# Minibinder edits against an antirestriction protein

The binder covers a mostly helical surface of an antirestriction protein from Enterobacteriaceae, with strand and loop residues completing the site. Nonpolar side chains lie among charged and polar ones, and the 63-residue minibinder meets them with its first and third helices. All structures and binding effects here are model predictions, so experiments might show something different.

Target sequence: MTTSSHNSTTPSVSVTTASGNNQSQLVATPVPDEQRISFWPQHFGLIPQWVTLEPRVFGWMDRLCEDYCGGIWNLYTLNNGGAFIAPEPDDDDDETWVLFNAMNGNRAEMSPEAAGIAACLMTYSHHACRTECYAMTVHYYRLRDYALQHPECSAIMRIID

Starting binder sequence: LSAYLEWREARDELLRVVEVQGDDISDEAMDAEIRRASERLGREEFYDYAKEIVEILRAQRRQ

This is the structural model for those sequences.
């Protein structure tokens, strides 16, 4: 017999009766430094040619963002089983980047994190087509679901359209 | 520097060689570049990882 407190006192800790319905709220969790080297094989290792994914994301960022000049990226997992990478945000910076997709002619302004999501979505969709691999398609849609809940959804979707 | 960043830098340097030289670099010379990078890192697993990436990207350049 479980006796639940009302919600105002509940820490964000697991409540067994609520856990089954929490899939609609997607959370990105940064990967710790010691786990970064295993990120790609751990989450993408069943996908043909997965070793090329990170370089292709960087290539898409270069194509989409003229002013991009490299930098540190963070790696993230999603609670729906997806995974992605995005440039590290600055603490005191409201920096936005202008992205342009020459393939569809669309331009959008967004944060570095949103730009990383866009670059990953472009990479995942093209790699899914290249490999015809279901697991790559699943990663695409898991990240797309997160992008749809993102505050910058409109900008991201405009670029990847 | 973290191990991840060292791998990324070594990988990306090799990919620049592939991009710049294309088919002008022989398989043997490319393998020597990969072995040199692997020895510099001191990580045997890097050799197989980088060799796979380089082989895929060179083949894709040829279509």
């Amino acid at each position: 017999m479980t006796t639940s407190s009302h919600n105002s006192t509940t820490p964000s800790v697991s409540v067994t009766t609520a856990s089954g319905n929490n899939q609609s709220q997607l959370v990105a969790t940064p990967v710790p430094d010691e786990q970064r080297i295993s990120f790609w094989p751990q989450h993408f290792g069943l996908i043909p040619q997965w070793v090329t994914l990170e370089p292709r994301v960087f290539g898409w960022m270069d194509r989409l963002c003229e002013d991009y000049c490299g930098g540190i990226w963070n790696l993230y997992t999603l609670n729906n089983g997806g995974a992605f990478i995005a440039p590290e945000p600055d603490d005191d910076d409201d920096e936005t980047w202008v992205l342009f997709n020459a393939m569809n002619g669309n331009r959008a302004e967004m944060s570095p994190e949103a730009a990383g999501i866009a670059a990953c979505l472009m990479t995942y969709s093209h790699h899914a087509c290249r490999t015809e691999c279901y697991a790559m398609t699943v990663h695409y849609y898991r990240l797309r679901d997160y992008a749809l809940q993102h505050p910058e959804c409109s900008a991201i979707m405009r670029i990847i359209d | 520097l973290s191990a991840y960043l060292e791998w990324r830098e070594a990988r990306d340097e090799l990919l620049r060689v592939v991009e710049v030289q294309g088919d002008d670099i022989s398989d043997e010379a490319m393998d020597a570049e990969i072995r040199r990078a692997s020895e510099r890192l001191g990580r045997e697993e890097f050799y197989d990882y980088a060799k796979e990436i380089v082989e895929i990207l060179r083949a894709q350049r040829r279509q």

Each design makes one edit to the best design so far, initially the starting binder, and is compared with it.

## Design 1: tyrosine 4 to aspartate

Tyr4, in the binder's first helix, rests against target Arg36 and Leu75 and hydrogen bonds to target Glu54. With aspartate here, predicted binding is much weaker. The binder cannot be placed reliably, probably because aspartate removes the ring and brings a negative charge near Glu54.

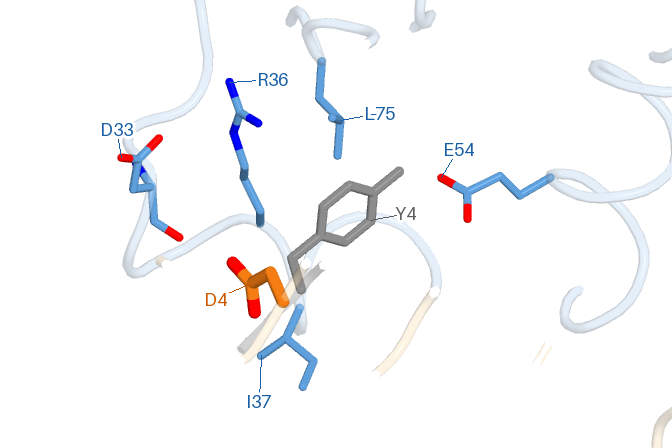
Tyrosine 4 (gray) to aspartate (orange), laid onto the earlier pose, with target Arg36, Glu54 and Leu75 in blue. In every panel, a dashed line is a polar contact in that particular model; the text goes by what most predictions agree on, which may be fewer bonds.

## Design 2: tyrosine 4 to tryptophan

Tryptophan offers a larger aromatic ring where binder Tyr4 meets target Arg36, Glu54 and Leu75. This design comes out far behind in the prediction. Its position on the target is uncertain, but the indole may be unable to match both tyrosine's fit and its hydrogen bond.

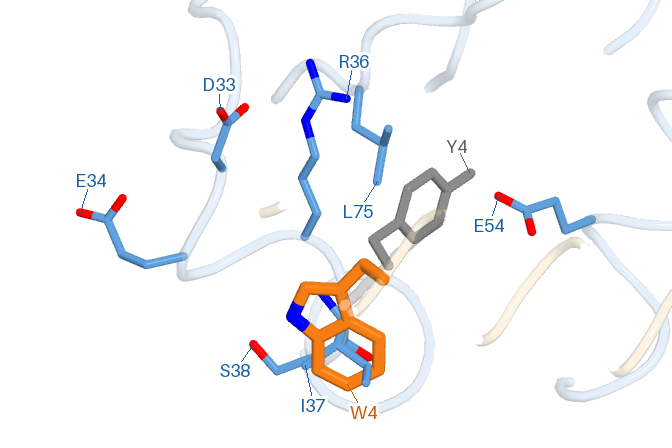
Tyrosine 4 to tryptophan, overlaid on the earlier pose near target Arg36, Ile37, Glu54 and Leu75.

## Design 3: leucine 15 to tyrosine

Further along the first helix, binder Leu15 lies against target Pro55. Changing it to tyrosine is expected to hurt binding greatly. No dependable arrangement of the complex emerges, perhaps because the long, rigid ring fits poorly in a space that suits leucine.

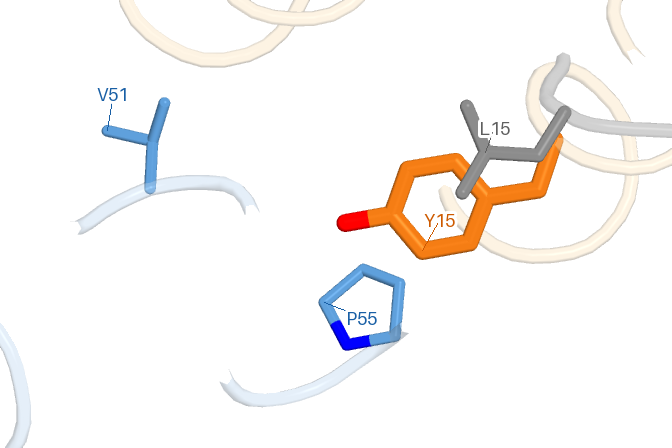
Leucine 15 to tyrosine, superimposed on the earlier pose beside target Val51 and Pro55.

## Design 4: isoleucine 53 to valine

In the binder's third helix, Ile53 touches target Val51, and valine shortens it by one carbon. Computed binding goes up, making this the best design so far, and Val53 is carried forward. Valine touches the same target residue, so the contacts alone do not explain the gain.

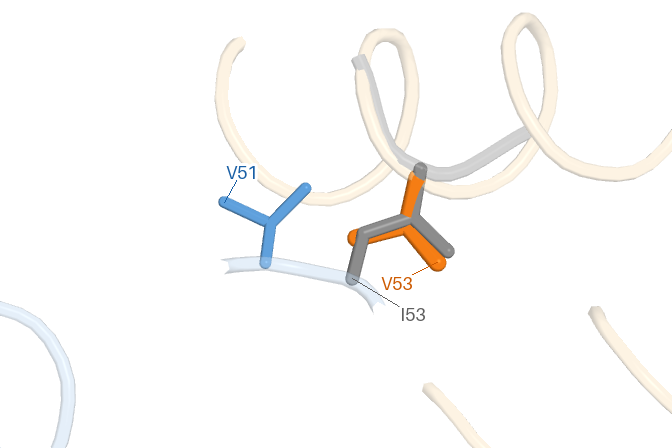
Isoleucine 53 to valine, next to target Val51.

## Design 5: leucine 15 to isoleucine

Binder Leu15, the partner of target Pro55, becomes isoleucine, which is the same size but branches nearer the backbone. Predicted binding is weaker, and leucine stays. Ile15 still reaches Pro55, so the cost may lie in a less snug fit or in isoleucine's lower preference for helices.

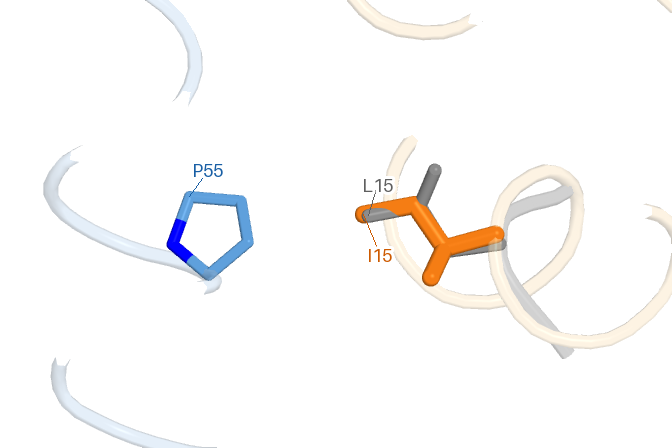
Leucine 15 to isoleucine, beside target Pro55.

## Design 6: arginine 11 to tyrosine

Arg11, in the binder's first helix, lies along target Glu54 and Pro55 and forms a salt bridge with the glutamate. With tyrosine instead, the design is predicted to bind far more weakly. It has no trustworthy placement, plausibly because a neutral ring cannot replace the charge pairing.

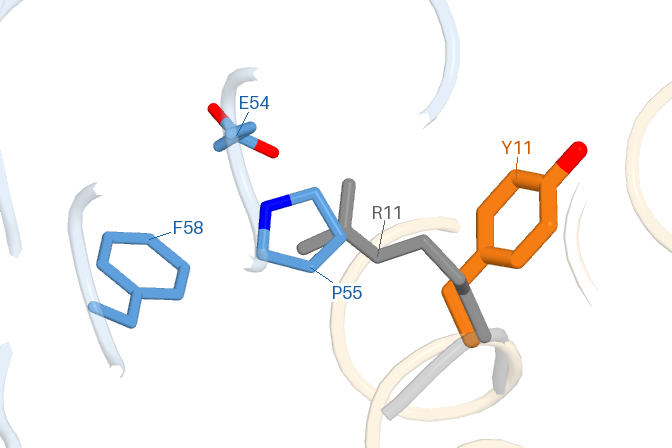
Arginine 11 to tyrosine, laid onto the earlier pose with target Glu54, Pro55 and Phe58.

## Design 7: valine 53 to leucine

Binder Val53, which contacts only Val51 on the target, is lengthened to leucine. Predicted binding is much stronger, and this becomes the best design so far, so Leu53 is carried forward.

Leu53 keeps target Val51 and also reaches Thr52 and Pro55. Elsewhere, binder Arg43 now meets target Ile37 and binder Tyr49 meets target Trp50, while binder Leu57 leaves target Thr52. Leucine branches further from the backbone than valine or isoleucine, which probably lets it cover more of this largely nonpolar patch. Its preference for helices may contribute too.

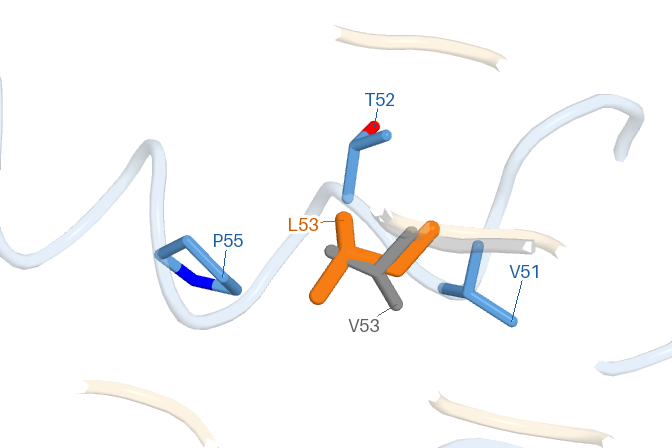
Valine 53 to leucine, with target Val51, Thr52 and Pro55.

## Design 8: tyrosine 4 to phenylalanine

Binder Tyr4 now sits against target Arg36, Glu54 and Leu75, still hydrogen bonded to Glu54. Phenylalanine removes only its hydroxyl. Computed binding goes down sharply, and the binder's placement becomes unclear. Since the ring is retained, the result suggests that the hydroxyl's bond to Glu54 matters greatly.

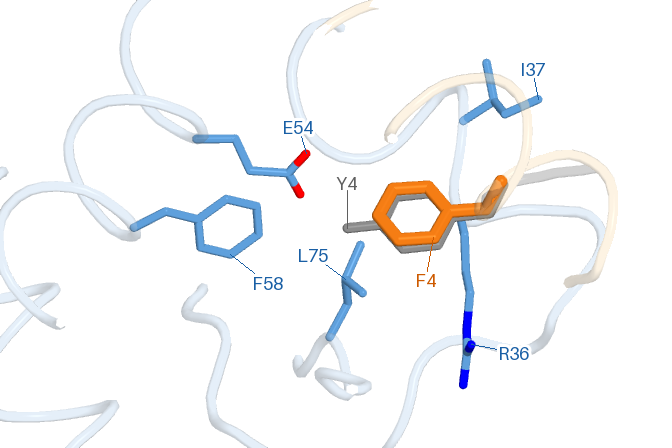
Tyrosine 4 to phenylalanine, overlaid on the earlier pose near target Arg36, Glu54 and Leu75.

## Design 9: tyrosine 4 to arginine

Arginine puts a flexible, positively charged hydrogen bond donor where binder Tyr4 contacts target Arg36, Glu54 and Leu75. The edit is expected to hurt badly, and its new contacts cannot be assigned with confidence. Although arginine could pair with Glu54, it lacks the aromatic ring and may be repelled by target Arg36.

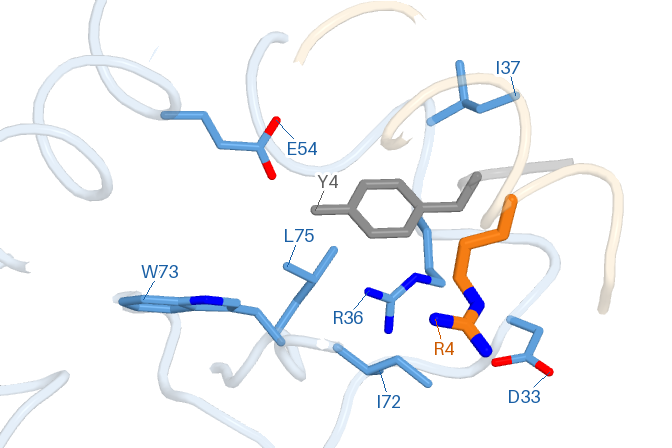
Tyrosine 4 to arginine, among target Asp33, Arg36, Glu54, Trp73 and Leu75.

## Design 10: leucine 57 to isoleucine

Leu57, in the binder's third helix, now only grazes target Arg56. Swapping it for isoleucine leaves predicted binding about the same, and leucine is retained. Ile57 makes no lasting contact with the target, suggesting that this position contributes little in the current complex.

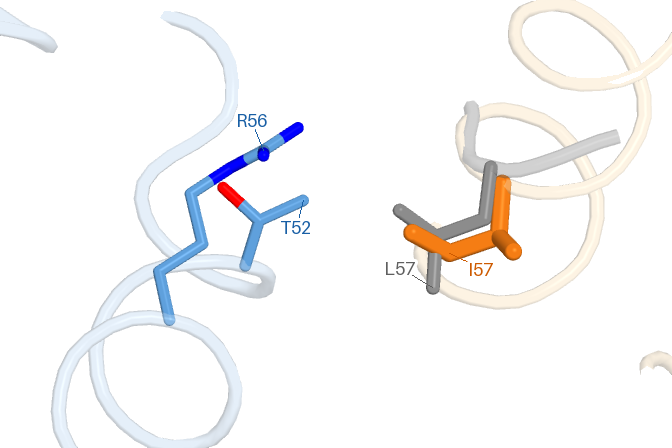
Leucine 57 to isoleucine, near target Thr52 and Arg56.

## Design 11: lysine 51 to arginine

Binder Lys51, also in the third helix, has no consistent partner on the target, and arginine preserves its charge. Computed binding is essentially unchanged, so the edit is not kept. Arg51 finds no partner either, which is probably why the swap matters so little.

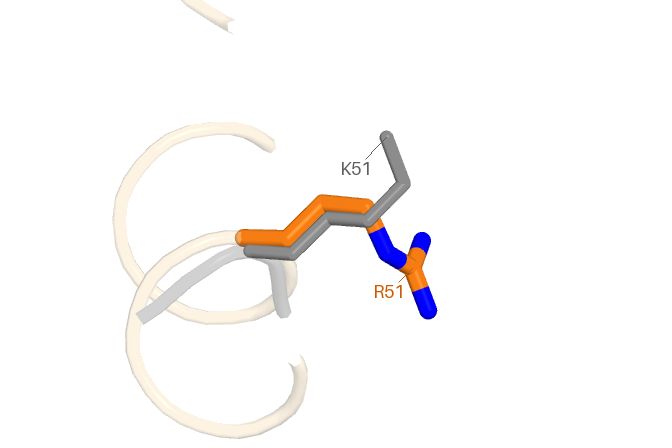
Lysine 51 to arginine, with no target residue close enough to be drawn.

## Design 12: arginine 8 to tyrosine

From the first helix, binder Arg8 leans on target Phe58 and hydrogen bonds to the backbone of target Gly71. The tyrosine design comes out far behind in the prediction. Tyr8 still meets Phe58, but the backbone bond is gone, the binder shifts, and its Tyr4 loses packing against target Glu54 and Leu75. Arginine's hold on the Gly71 loop may therefore help position the whole helix.

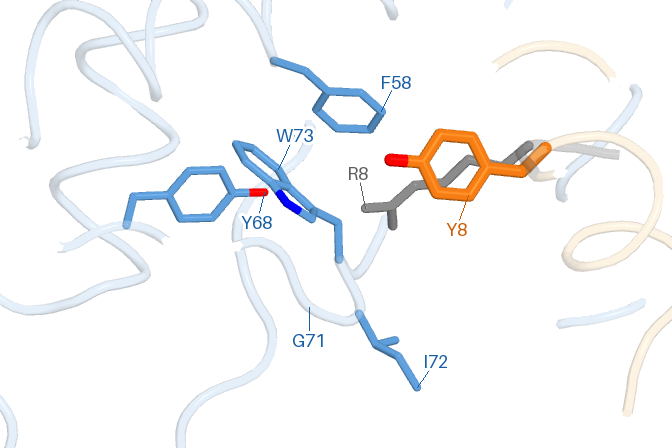
Arginine 8 to tyrosine, with target Phe58, Tyr68, Gly71 and Trp73.

## Design 13: arginine 8 to serine

Small, polar serine replaces binder Arg8, which spans target Phe58 and the Gly71 backbone. Predicted binding is far weaker, with no convincing placement of the binder. Serine can donate a hydrogen bond, but it is probably too short to reach either partner.

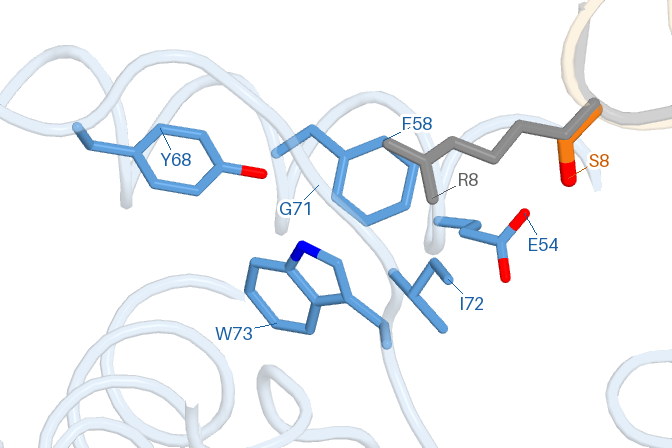
Arginine 8 to serine, superimposed on the earlier pose near target Glu54, Phe58 and Gly71.

## Design 14: arginine 11 to tryptophan

Tryptophan brings a broad ring to where binder Arg11 touches target Pro55 and pairs with target Glu54. Computed binding goes down steeply, and the geometry of the complex is left in doubt. As with tyrosine here, aromatic surface seems a poor substitute for the salt bridge.

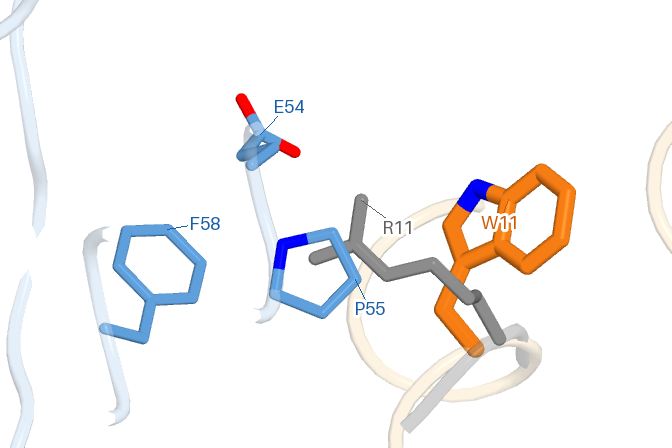
Arginine 11 to tryptophan, laid onto the earlier pose with target Glu54, Pro55 and Phe58.

## Design 15: isoleucine 56 to phenylalanine

Ile56, in the binder's third helix, nestles against target Gln49 and Thr52. With phenylalanine there, the design is predicted to bind much more weakly. Phe56 keeps those partners, but binder Arg11 loses its packing against target Glu54. The bulkier ring may disturb how the helices sit together on the target, though the contacts only partly explain so large a drop.

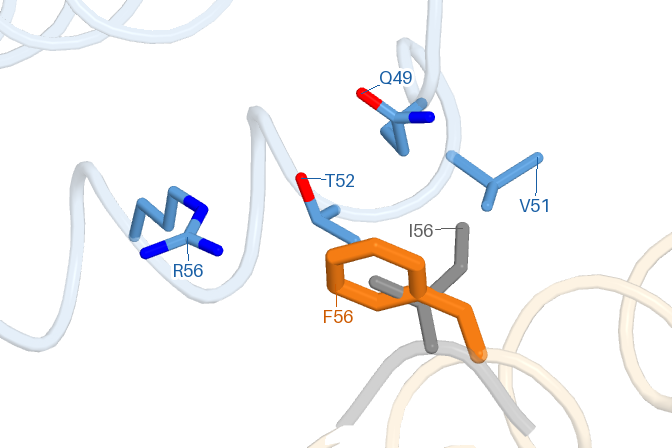
Isoleucine 56 to phenylalanine, among target Gln49, Val51, Thr52 and Arg56.

## Design 16: leucine 15 to tyrosine

Tyrosine again replaces binder Leu15, which now shares target Pro55 with binder Leu53. The edit is expected to hurt severely and is not kept. Tyr15 does touch Pro55, so no lost contact accounts for the result. Together with the isoleucine design, it suggests that leucine's particular shape matters here.

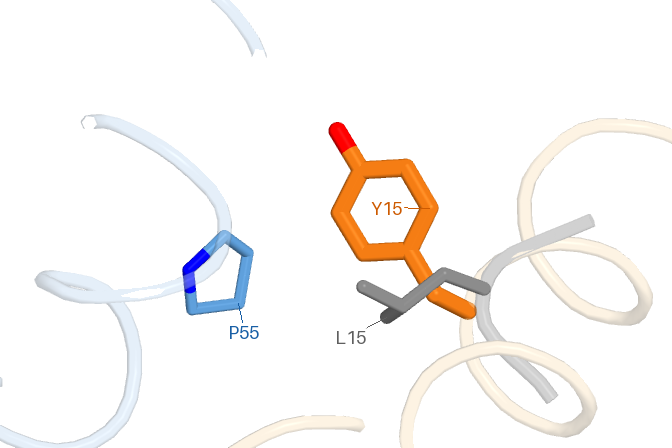
Leucine 15 to tyrosine, beside target Pro55.

## The resulting sequence

Design 7 is the best overall, with predicted binding far stronger than that of the starting binder and a confidently modelled interface. Its only difference from the start is isoleucine 53 to leucine, reached by way of valine.

Final binder sequence: LSAYLEWREARDELLRVVEVQGDDISDEAMDAEIRRASERLGREEFYDYAKELVEILRAQRRQ

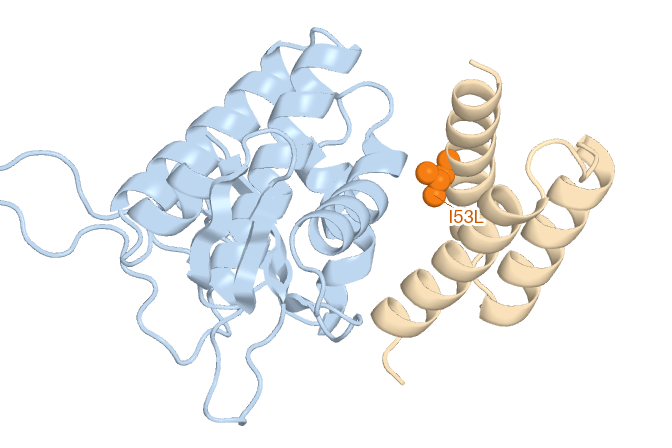
The whole final complex, with the target pale blue, the binder pale orange and the changed side chain, binder Leu53, as orange spheres.

## What this target wants from a binder

On the binder's first helix, the predictions favor side chains that combine packing with a precise polar contact. These are Tyr4, with its ring against target Arg36 and Leu75 and its hydroxyl at Glu54; Arg8, reaching target Phe58 and the Gly71 backbone; and Arg11, pairing with target Glu54. Every replacement tried at these positions comes out far behind, even phenylalanine for tyrosine.

Around target Val51, Thr52 and Pro55, the predictions favor aliphatic side chains of a particular shape: leucine at binder positions 15 and 53, and isoleucine over phenylalanine at 56. Conservative edits at binder positions 51 and 57 make little difference. Binder Trp7, Arg43, Tyr49, Glu52 and Gln60 also contact the target, but their preferences are untested. The computed results argue against giving up the first helix's polar contacts, and against introducing aromatic rings at binder positions 8, 11, 15 and 56.